The target is the HMA2 domain-containing protein from Treponema, or possibly one domain of it. Its binding site spans a group of strands and a neighbouring helical surface, mixing hydrophobic side chains with positively charged ones.

Target sequence: MVVSSFFPGRIRLRSLLLQDADICAALKTALEQQPAVHKVEYSTHTGSILIEYEIDKLPIKKLHALKDELAELKLLCDAYSEKQKPVVLKKIRSFAAQLSAACE

Starting design, a helical minibinder of 92 residues: SNAAKKEAEKVLKKYKKKQSKIENDKSLSQEEKDAEAEKLGKEFVADTQKVKKKYGLTLDELYDILFSVLEDKPDKYGSLAPFVLARFVAQQ

Predicted complex (target, then binder):
């Protein structure tokens, strides 16, 4: 997974994994649940996802609490095969649930 | 621990300034800004690795310290949170 652009309020990621529509849809759902995120667009043709967010609403403590979970997800994405798709989807959904819970 | 945190803050201050320079440079296209930001990410990894080595930190400990600075001074450094997170994830 490669960060292809990054500025305050805007990040674009590229990965072959993002050519899978189910993966992209799961990521969009997880990210849109966050109050700071106001736009998620993806292109399965390019394998990219664009995330626009409100800098002042960033959940810094939440991002810190989940950094290791995100690193584990990245390792799964780097070693991705179709046999691992259910595991990746489960991790994305678990991440979404933890993001919601970590706001406390 | 306080010494490592102070050095980590100096690195974050440096990269906050660099990010702002790229963001505000009207002579750069979006594609050029993206290329500069990727170069900045590599430089950040190199600078934070020096702190990691000096204080005998694991990668996790290094990034826990970096995030603690962001949490202590969100007004100053909070905009770097996705940048710092992306660099941690990229090193996995």
């Amino acid at each position: 997974m490669v960060v292809s652009s990054f500025f305050p309020g805007r990040i674009r990621l590229r990965s072959l994994l993002l050519q899978d529509a189910d993966i992209c849809a799961a990521l969009k759902t997880a990210l849109e649940q966050q109050p700071a995120v106001h736009k998620v667009e993806y292109s399965t043709h390019t394998g990219s996802i664009l995330i626009e967010y409100e800098i002042d609403k960033l959940p810094i403590k939440k991002l810190h609490a989940l950094k290791d979970e995100l690193a584990e997800l990245k390792l799964l994405c780097d070693a991705y095969s179709e046999k691992q798709k259910p595991v990746v989807l489960k991790k994305i959904r678990s991440f979404a649930a933890q993001l919601s819970a970590a706001c406390e | 621990s306080n010494a490592a945190k102070k050095e980590a803050e100096k690195v974050l201050k440096k990269y906050k300034k660099k990010q702002s320079k790229i963001e505000n440079d009207k002579s750069l296209s979006q594609e050029e800004k993206d290329a500069e930001a990727e170069k900045l990410g590599k430089e950040f990894v190199a600078d934070t690795q020096k702190v990691k080595k000096k204080y005998g930190l694991t990668l996790d400990e290094l990034y826990d310290i970096l995030f603690s600075v962001l949490e202590d001074k969100p007004d100053k450094y909070g905009s770097l949170a996705p940048f710092v997170l992306a660099r941690f994830v990229a090193q996995q």

All structures and binding outcomes here are computed, and none is measured. Mutations are always in the binder, and target residues are identified as such. Each mutant is built on and compared with the current lead, initially the starting design.

## Mutant 1

Q: D60 forms a salt bridge with target K67, F67 rests on target L63, H64 and K67, and F88 also meets that lysine. Would skipping D60N, F67L and F88I mean missing a better binder?

A: No, predicted binding declines sharply. N60 and I88 only graze the target, and L67 keeps just target H64. Losing two rings and a charge probably loosens the hold on the helical surface.

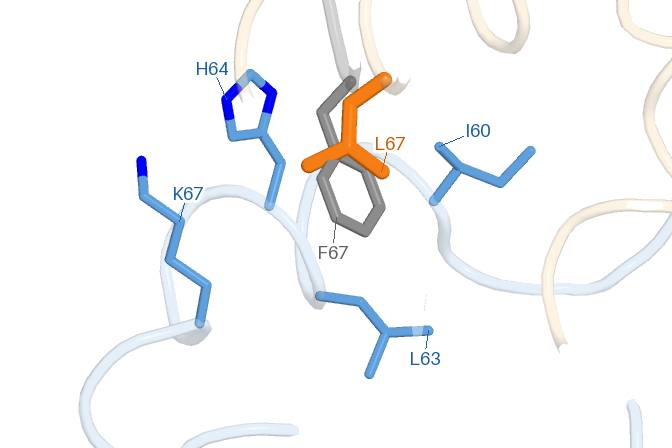
F67L near target L63, H64 and K67, with the old side chain gray, the new one orange and target residues blue. These views use one predicted model apiece and draw its polar contacts as dashes; the text counts only contacts that most of the models share.

## Mutant 2

Q: D64, in helix 3, hydrogen-bonds to target H64 and pairs with target K67. Does the D64E mutant bind more tightly?

A: Yes, it is predicted to, and it becomes the current lead. E64 keeps both interactions and also packs against target H64. Elsewhere, Q19 gains a hydrogen bond to the target F6 backbone, while D60 loses its salt bridge. Glutamate's extra methylene may give the same charge a more comfortable reach.

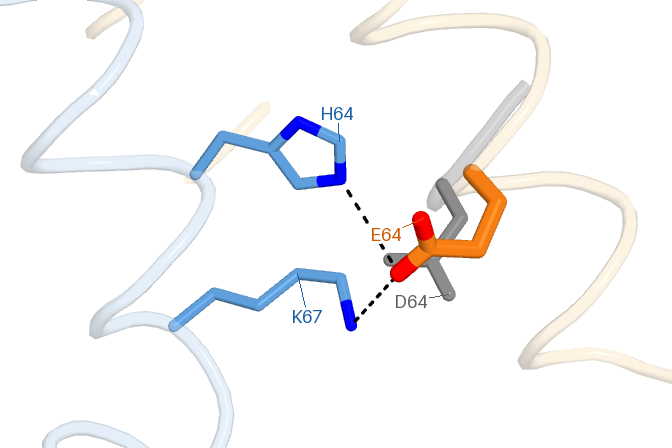
D64E beside target H64 and K67.

## Mutant 3

Q: E71 touches target K61 and hydrogen-bonds to target H64. P82 nestles against target I11, Y53 and L58, and F83 against target F6. Are E71W, P82Y and F83S likely to strengthen binding?

A: No, they are predicted to weaken it greatly. Y82 reaches target I60 and L63, but the hydrogen bonds from position 71 to target H64 and from 82 to target S5 disappear. The bulky rings may disturb a close fit.

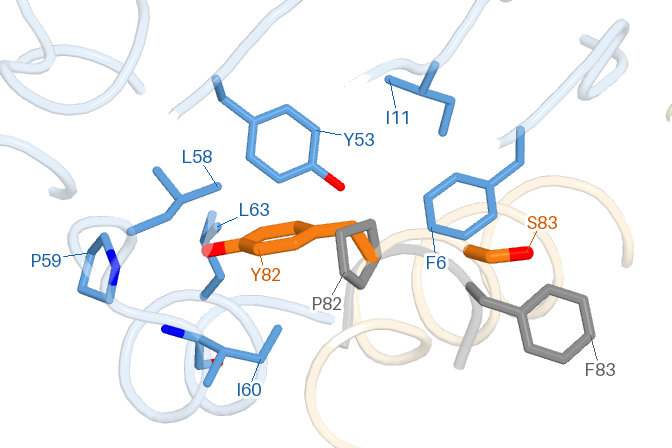
P82Y and F83S with target F6, Y53, L58 and I60.

## Mutant 4

Q: A90, in helix 4, only brushes target K74. What happens to binding with A90Q?

A: It goes down in the model. Q90 meets target V3, but A37 and L40 leave target F6, and P82 leaves target I11. The new contact may come at the expense of packing elsewhere.

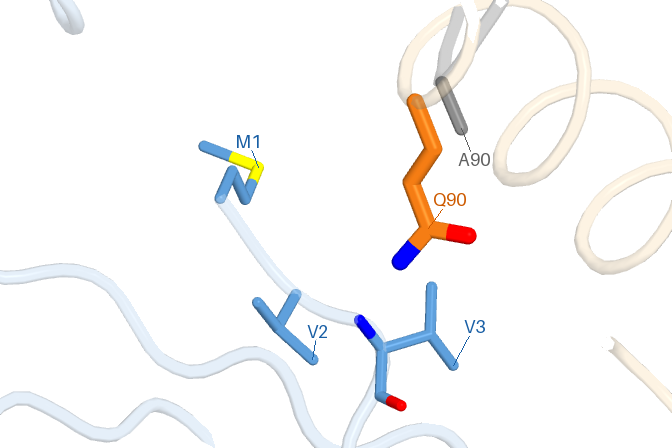
A90Q near target M1, V2 and V3.

## Mutant 5

Q: D34 pairs with target R12, L80 grazes target F6, and F88 lies against target K67 and D68. Would D34H, L80K and F88L be a gain or a loss?

A: A large predicted loss. The binder cannot be placed reliably, so there are no new contacts to interpret. Removing a salt bridge and an aromatic ring could both contribute.

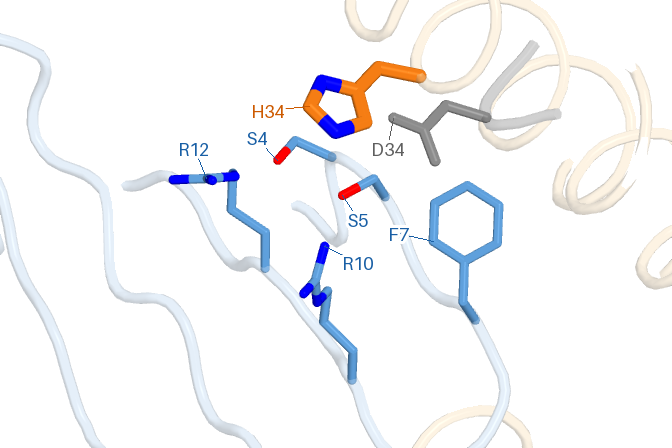
D34H near target S5, R10 and R12.

## Mutant 6

Q: E61, in helix 3, has no lasting contact with the target. Would leaving out E61D mean missing a better binder?

A: No, modelled binding declines. D61 makes no lasting contact either, although some packing on target F6, F7 and P8 is lost elsewhere. The contacts do not explain how this mutation acts.

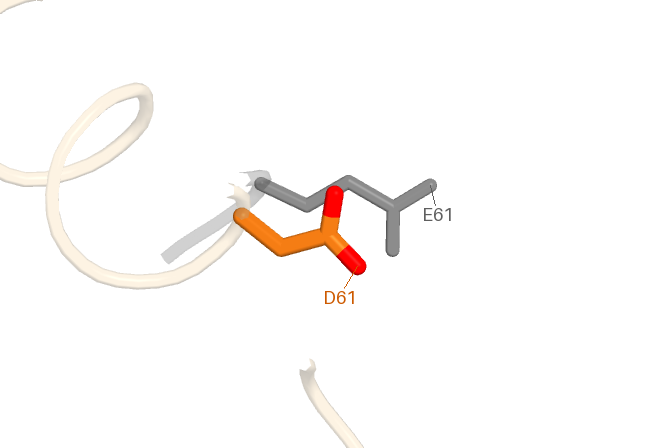
E61D, with no target residue close enough to draw.

## Mutant 7

Q: Q30 skims target F7 and R10, A37 touches target F6 and F7, and E64 engages target H64 and K67. Do Q30Y, A37I and E64H give tighter binding?

A: No, weaker binding is predicted. Y30 settles against target F7 and R10, while I37 keeps only target F6. The new histidine still hydrogen-bonds to target H64 but lacks the salt bridge, a plausible cost even though D60 regains its own.

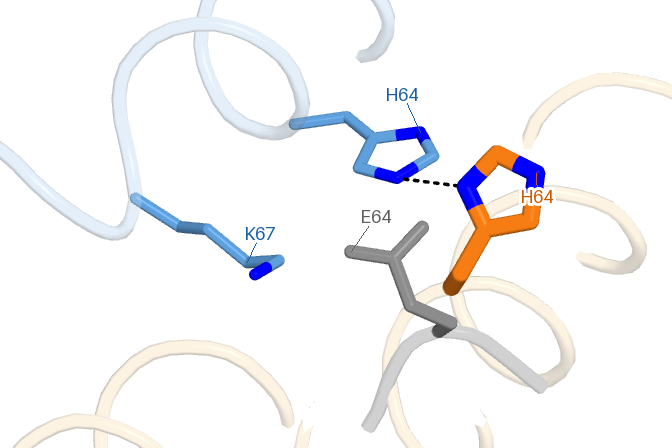
Binder E64H beside target H64 and K67.

## Mutant 8

Q: D34 pairs with target R12, A81 touches target I60, and L85 sits against target L63, K67 and L70. Are D34K, A81S and L85E likely to strengthen binding?

A: No, predicted binding is far weaker, and no dependable arrangement emerges. A lysine facing arginine and a carboxylate among leucines are both plausible causes.

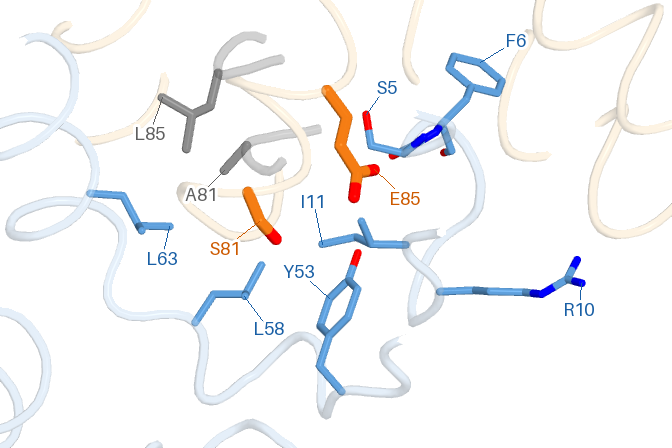
L85E and A81S, overlaid on the earlier design's pose, with target F6, Y53, L58 and L63.

## Mutant 9

Q: K33 leans on target F7, D34 pairs with target R12, and L85 meets target L63, K67 and L70. What happens with K33Q, D34E and L85A?

A: Computed binding falls steeply. Q33 and E34 preserve the old contacts, whereas A85 hardly reaches target L70. Lost leucine packing is the likeliest explanation, although L85A is not tested alone.

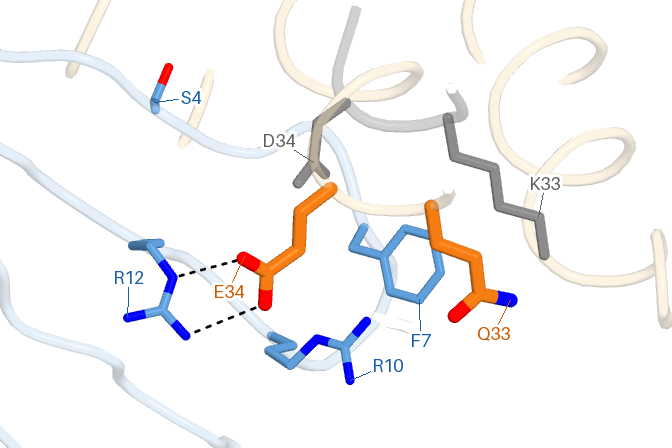
D34E and K33Q near target F7, R10 and R12.

## Mutant 10

Q: E64 and E71 both hydrogen-bond to target H64, and F88 rests on target K67 and D68. Would E64D, E71D and F88Y be a gain or a loss?

A: A large loss in the model. Y88 adds a hydrogen bond to target D68 and D64 keeps its partners, but D71 no longer reaches target H64. Shortening the acids probably hurts, consistent with the earlier preference for glutamate at 64.

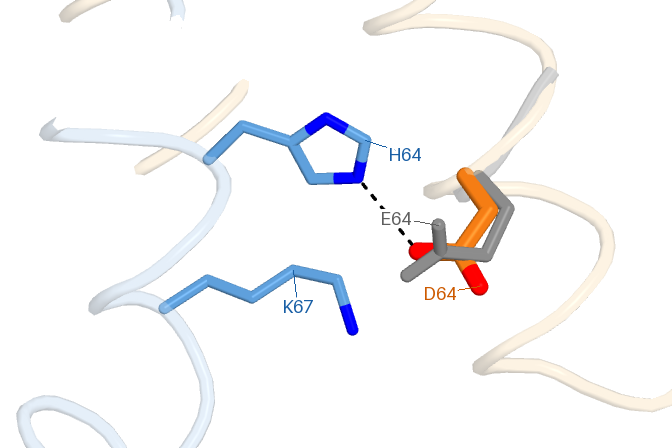
E64D beside target H64 and K67.

## Mutant 11

Q: E71 contacts target K61 and H64, P82 fits against target I11, Y53 and L58, and V89 against target L70, A71 and K74. Would dropping E71S, P82Y and V89Y mean missing a better binder?

A: No, expected binding declines greatly, with no trustworthy placement of the binder. Two tyrosines may crowd sites suited to compact residues, and serine is probably too short to replace E71.

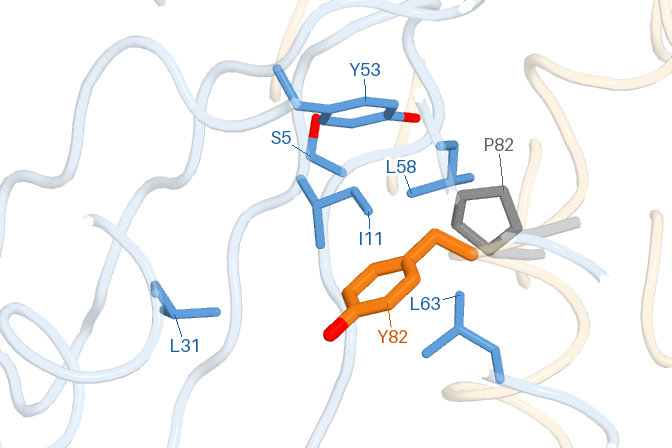
P82Y among target I11, Y53, L58 and L63.

## Mutant 12

Q: E23 in helix 1 and S79 in helix 4 both touch target P8, while A90 brushes target K74. Do E23Y, S79Y and A90Q give tighter binding?

A: Yes, binding is predicted to tighten, and all three join D64E in the current lead. Y23 meets target F7, and Q90 meets target M1 and V2. Y79 spreads over target F6, P8 and I55, with a backbone hydrogen bond to target Y53.

The rings probably cover this hydrophobic patch better than the polar residues they replace. A90Q alone was unfavorable, which points toward the tyrosines or a combined effect, without singling out either ring.

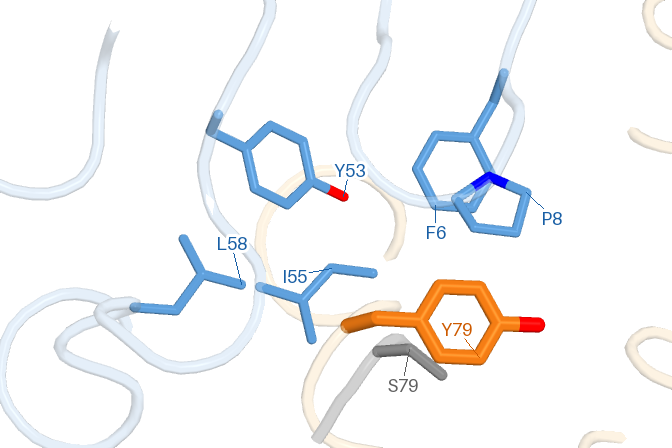
S79Y with target F6, P8, Y53 and I55.

## Mutant 13

Q: A86, in helix 4, lies just within reach of target M1, V3, I11 and L13. Is A86L likely to strengthen binding?

A: No, it is predicted to weaken it. L86 packs against target V3, I11 and L13, but Q90 loses target M1 and V2, and F88 loses target A71. The larger side chain may prop the helix away from the surface.

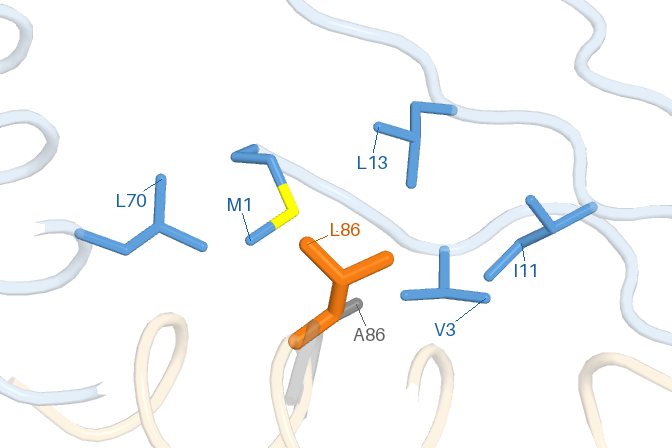
A86L facing target V3, I11 and L13.

## Mutant 14

Q: G41 has no persistent target contact, A86 grazes the target's strands, and F88 touches target K67 and A71. What happens with G41N, A86L and F88Y?

A: Predicted binding goes down. N41 skims target V3, S4 and S5, L86 meets target V3 and I11, and Y88 keeps only target K67. A86L, unfavorable alone, may account for part of the decline.

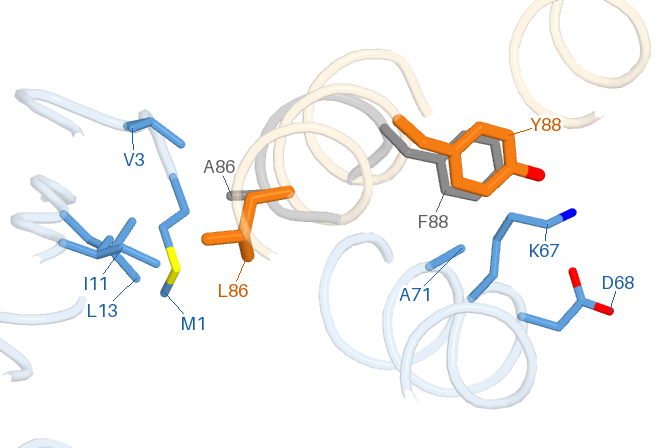
A86L and F88Y with target V3, I11, K67 and A71.

## Mutant 15

Q: Y15, in helix 1, rests against target F6. Would Y15F be a gain or a loss?

A: Neither: predicted binding is about the same, so the current lead stays. F15 keeps the contact, suggesting that the hydroxyl adds little.

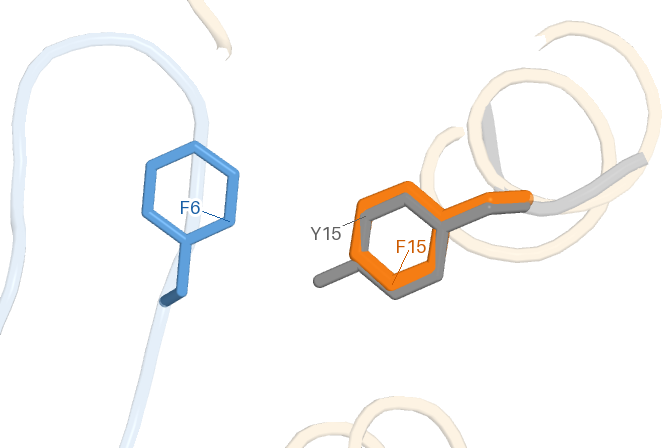
Y15F beside target F6.

## Mutant 16

Q: F67 lies on target H64 and K67, D75 has no regular target partner, and A81 touches target I60. Would passing over F67Y, D75E and A81Y mean missing a better binder?

A: No, modelled binding is similar, and the mutations are not kept. Y67 retains both contacts, E75 stays unengaged, and Y81 adds packing and hydrogen bonds with target H64. Losses elsewhere, including the D60 salt bridge, may offset these gains.

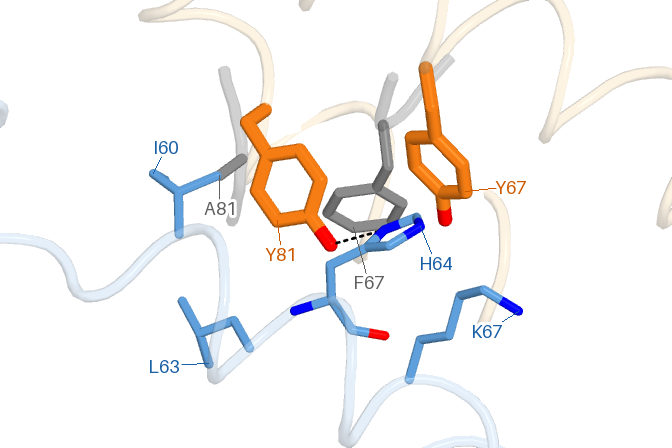
A81Y and F67Y near target I60, H64 and K67.

## Mutant 17

Q: E38 touches target S4, E71 engages target K61 and H64, and A86 lightly meets the target's strands. Do E38K, E71N and A86Y give tighter binding?

A: No, predicted binding is much weaker. Y86 reaches target V2 and hydrogen-bonds to the target V3 backbone, but K38 disengages, N71 makes only glancing contact, and E64 loses its salt bridge. A poorer grip by helix 3 probably contributes.

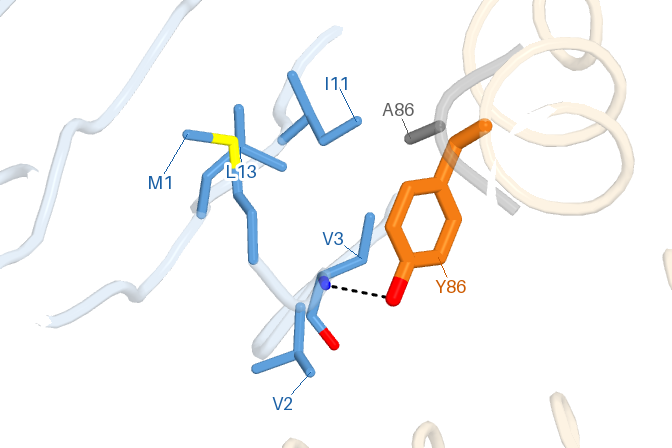
A86Y near target V2, V3, I11 and L13.

## Mutant 18

Q: G41, in helix 2, makes no sustained contact with the target. Is G41N alone likely to strengthen binding?

A: No, computed binding weakens. N41 only grazes target V3, while binder R87 loses its packing there. The added side chain may intrude without offering a useful interaction.

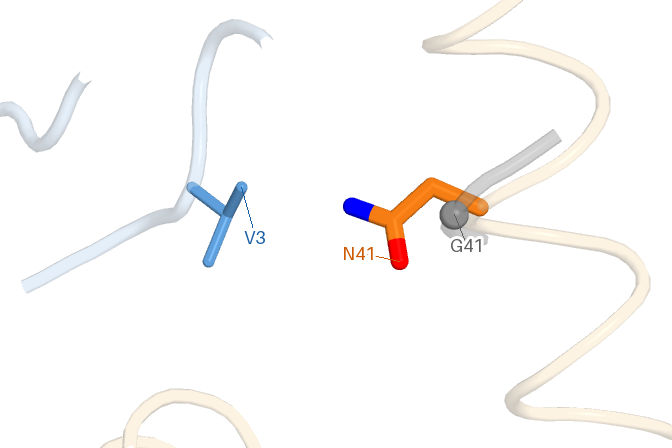
G41N near target V3.

## Mutant 19

Q: D34 now hydrogen-bonds to target S5 and pairs with target R10. G78 skims target L58 and I60, and F83 covers target V3 and F6. What happens with D34I, G78V and F83M?

A: Binding is expected to fall. I34 touches target S5 but loses both polar interactions, V78 makes only faint contacts, and M83 keeps just target F6. Y15 and Q19 also leave that ring, suggesting a generally looser hold on the strands.

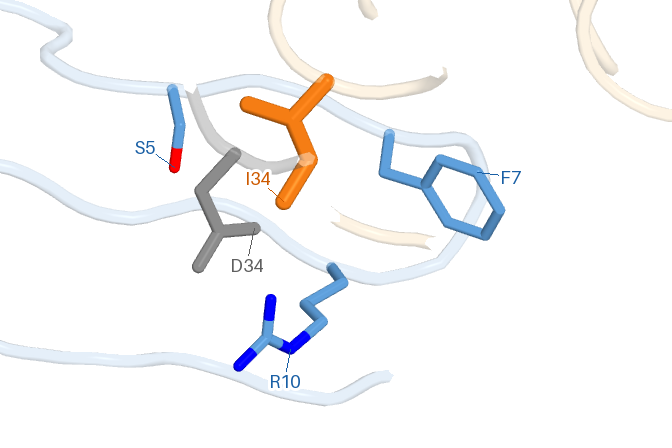
D34I near target S5, F7 and R10.

## What this target wants

The best design overall is mutant 12, which carries E23Y, D64E, S79Y and A90Q. It is predicted to bind far better than the starting design, and its interface is modelled with confidence.

Final sequence: SNAAKKEAEKVLKKYKKKQSKIYNDKSLSQEEKDAEAEKLGKEFVADTQKVKKKYGLTLDELYEILFSVLEDKPDKYGYLAPFVLARFVQQQ

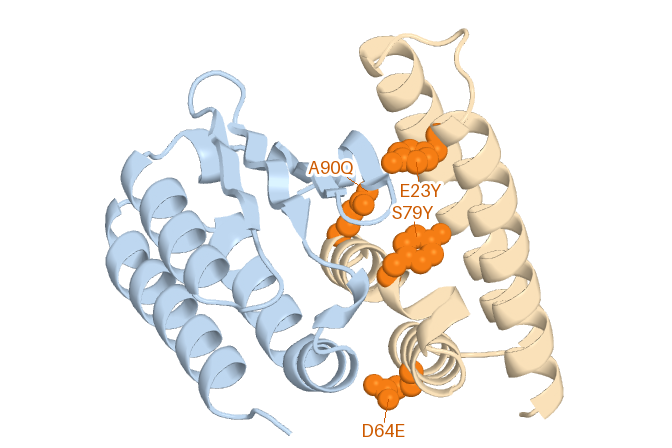
The final complex, with the target pale blue, the binder pale orange and the side chains of E23Y, D64E, S79Y and A90Q as orange spheres.

Around target F6, F7 and P8, the predictions favor aromatic cover, supplied by binder Y15, Y23, Y79 and F83, with phenylalanine serving about equally at 15. Nearby, binder Q19 hydrogen-bonds to the target backbone, and an acid at 34 complements target R10 or R12.

Along the target's helical surface, they favor long acidic side chains at binder 64 and 71, within reach of target K61, H64 and K67. Hydrophobic packing comes from the binder's rings at 67 and 88, leucine at 85, and compact P82 and V89. The preference for glutamate at 64 rests on a single mutation, while the others here are inferred from combinations.

The predictions argue against shortening those glutamates, shrinking or charging L85, and placing tyrosine at 82. They also disfavor E61D and the larger residues tried at G41 and A86. An added contact appears worthwhile only when it outweighs what the rest of the interface gives up.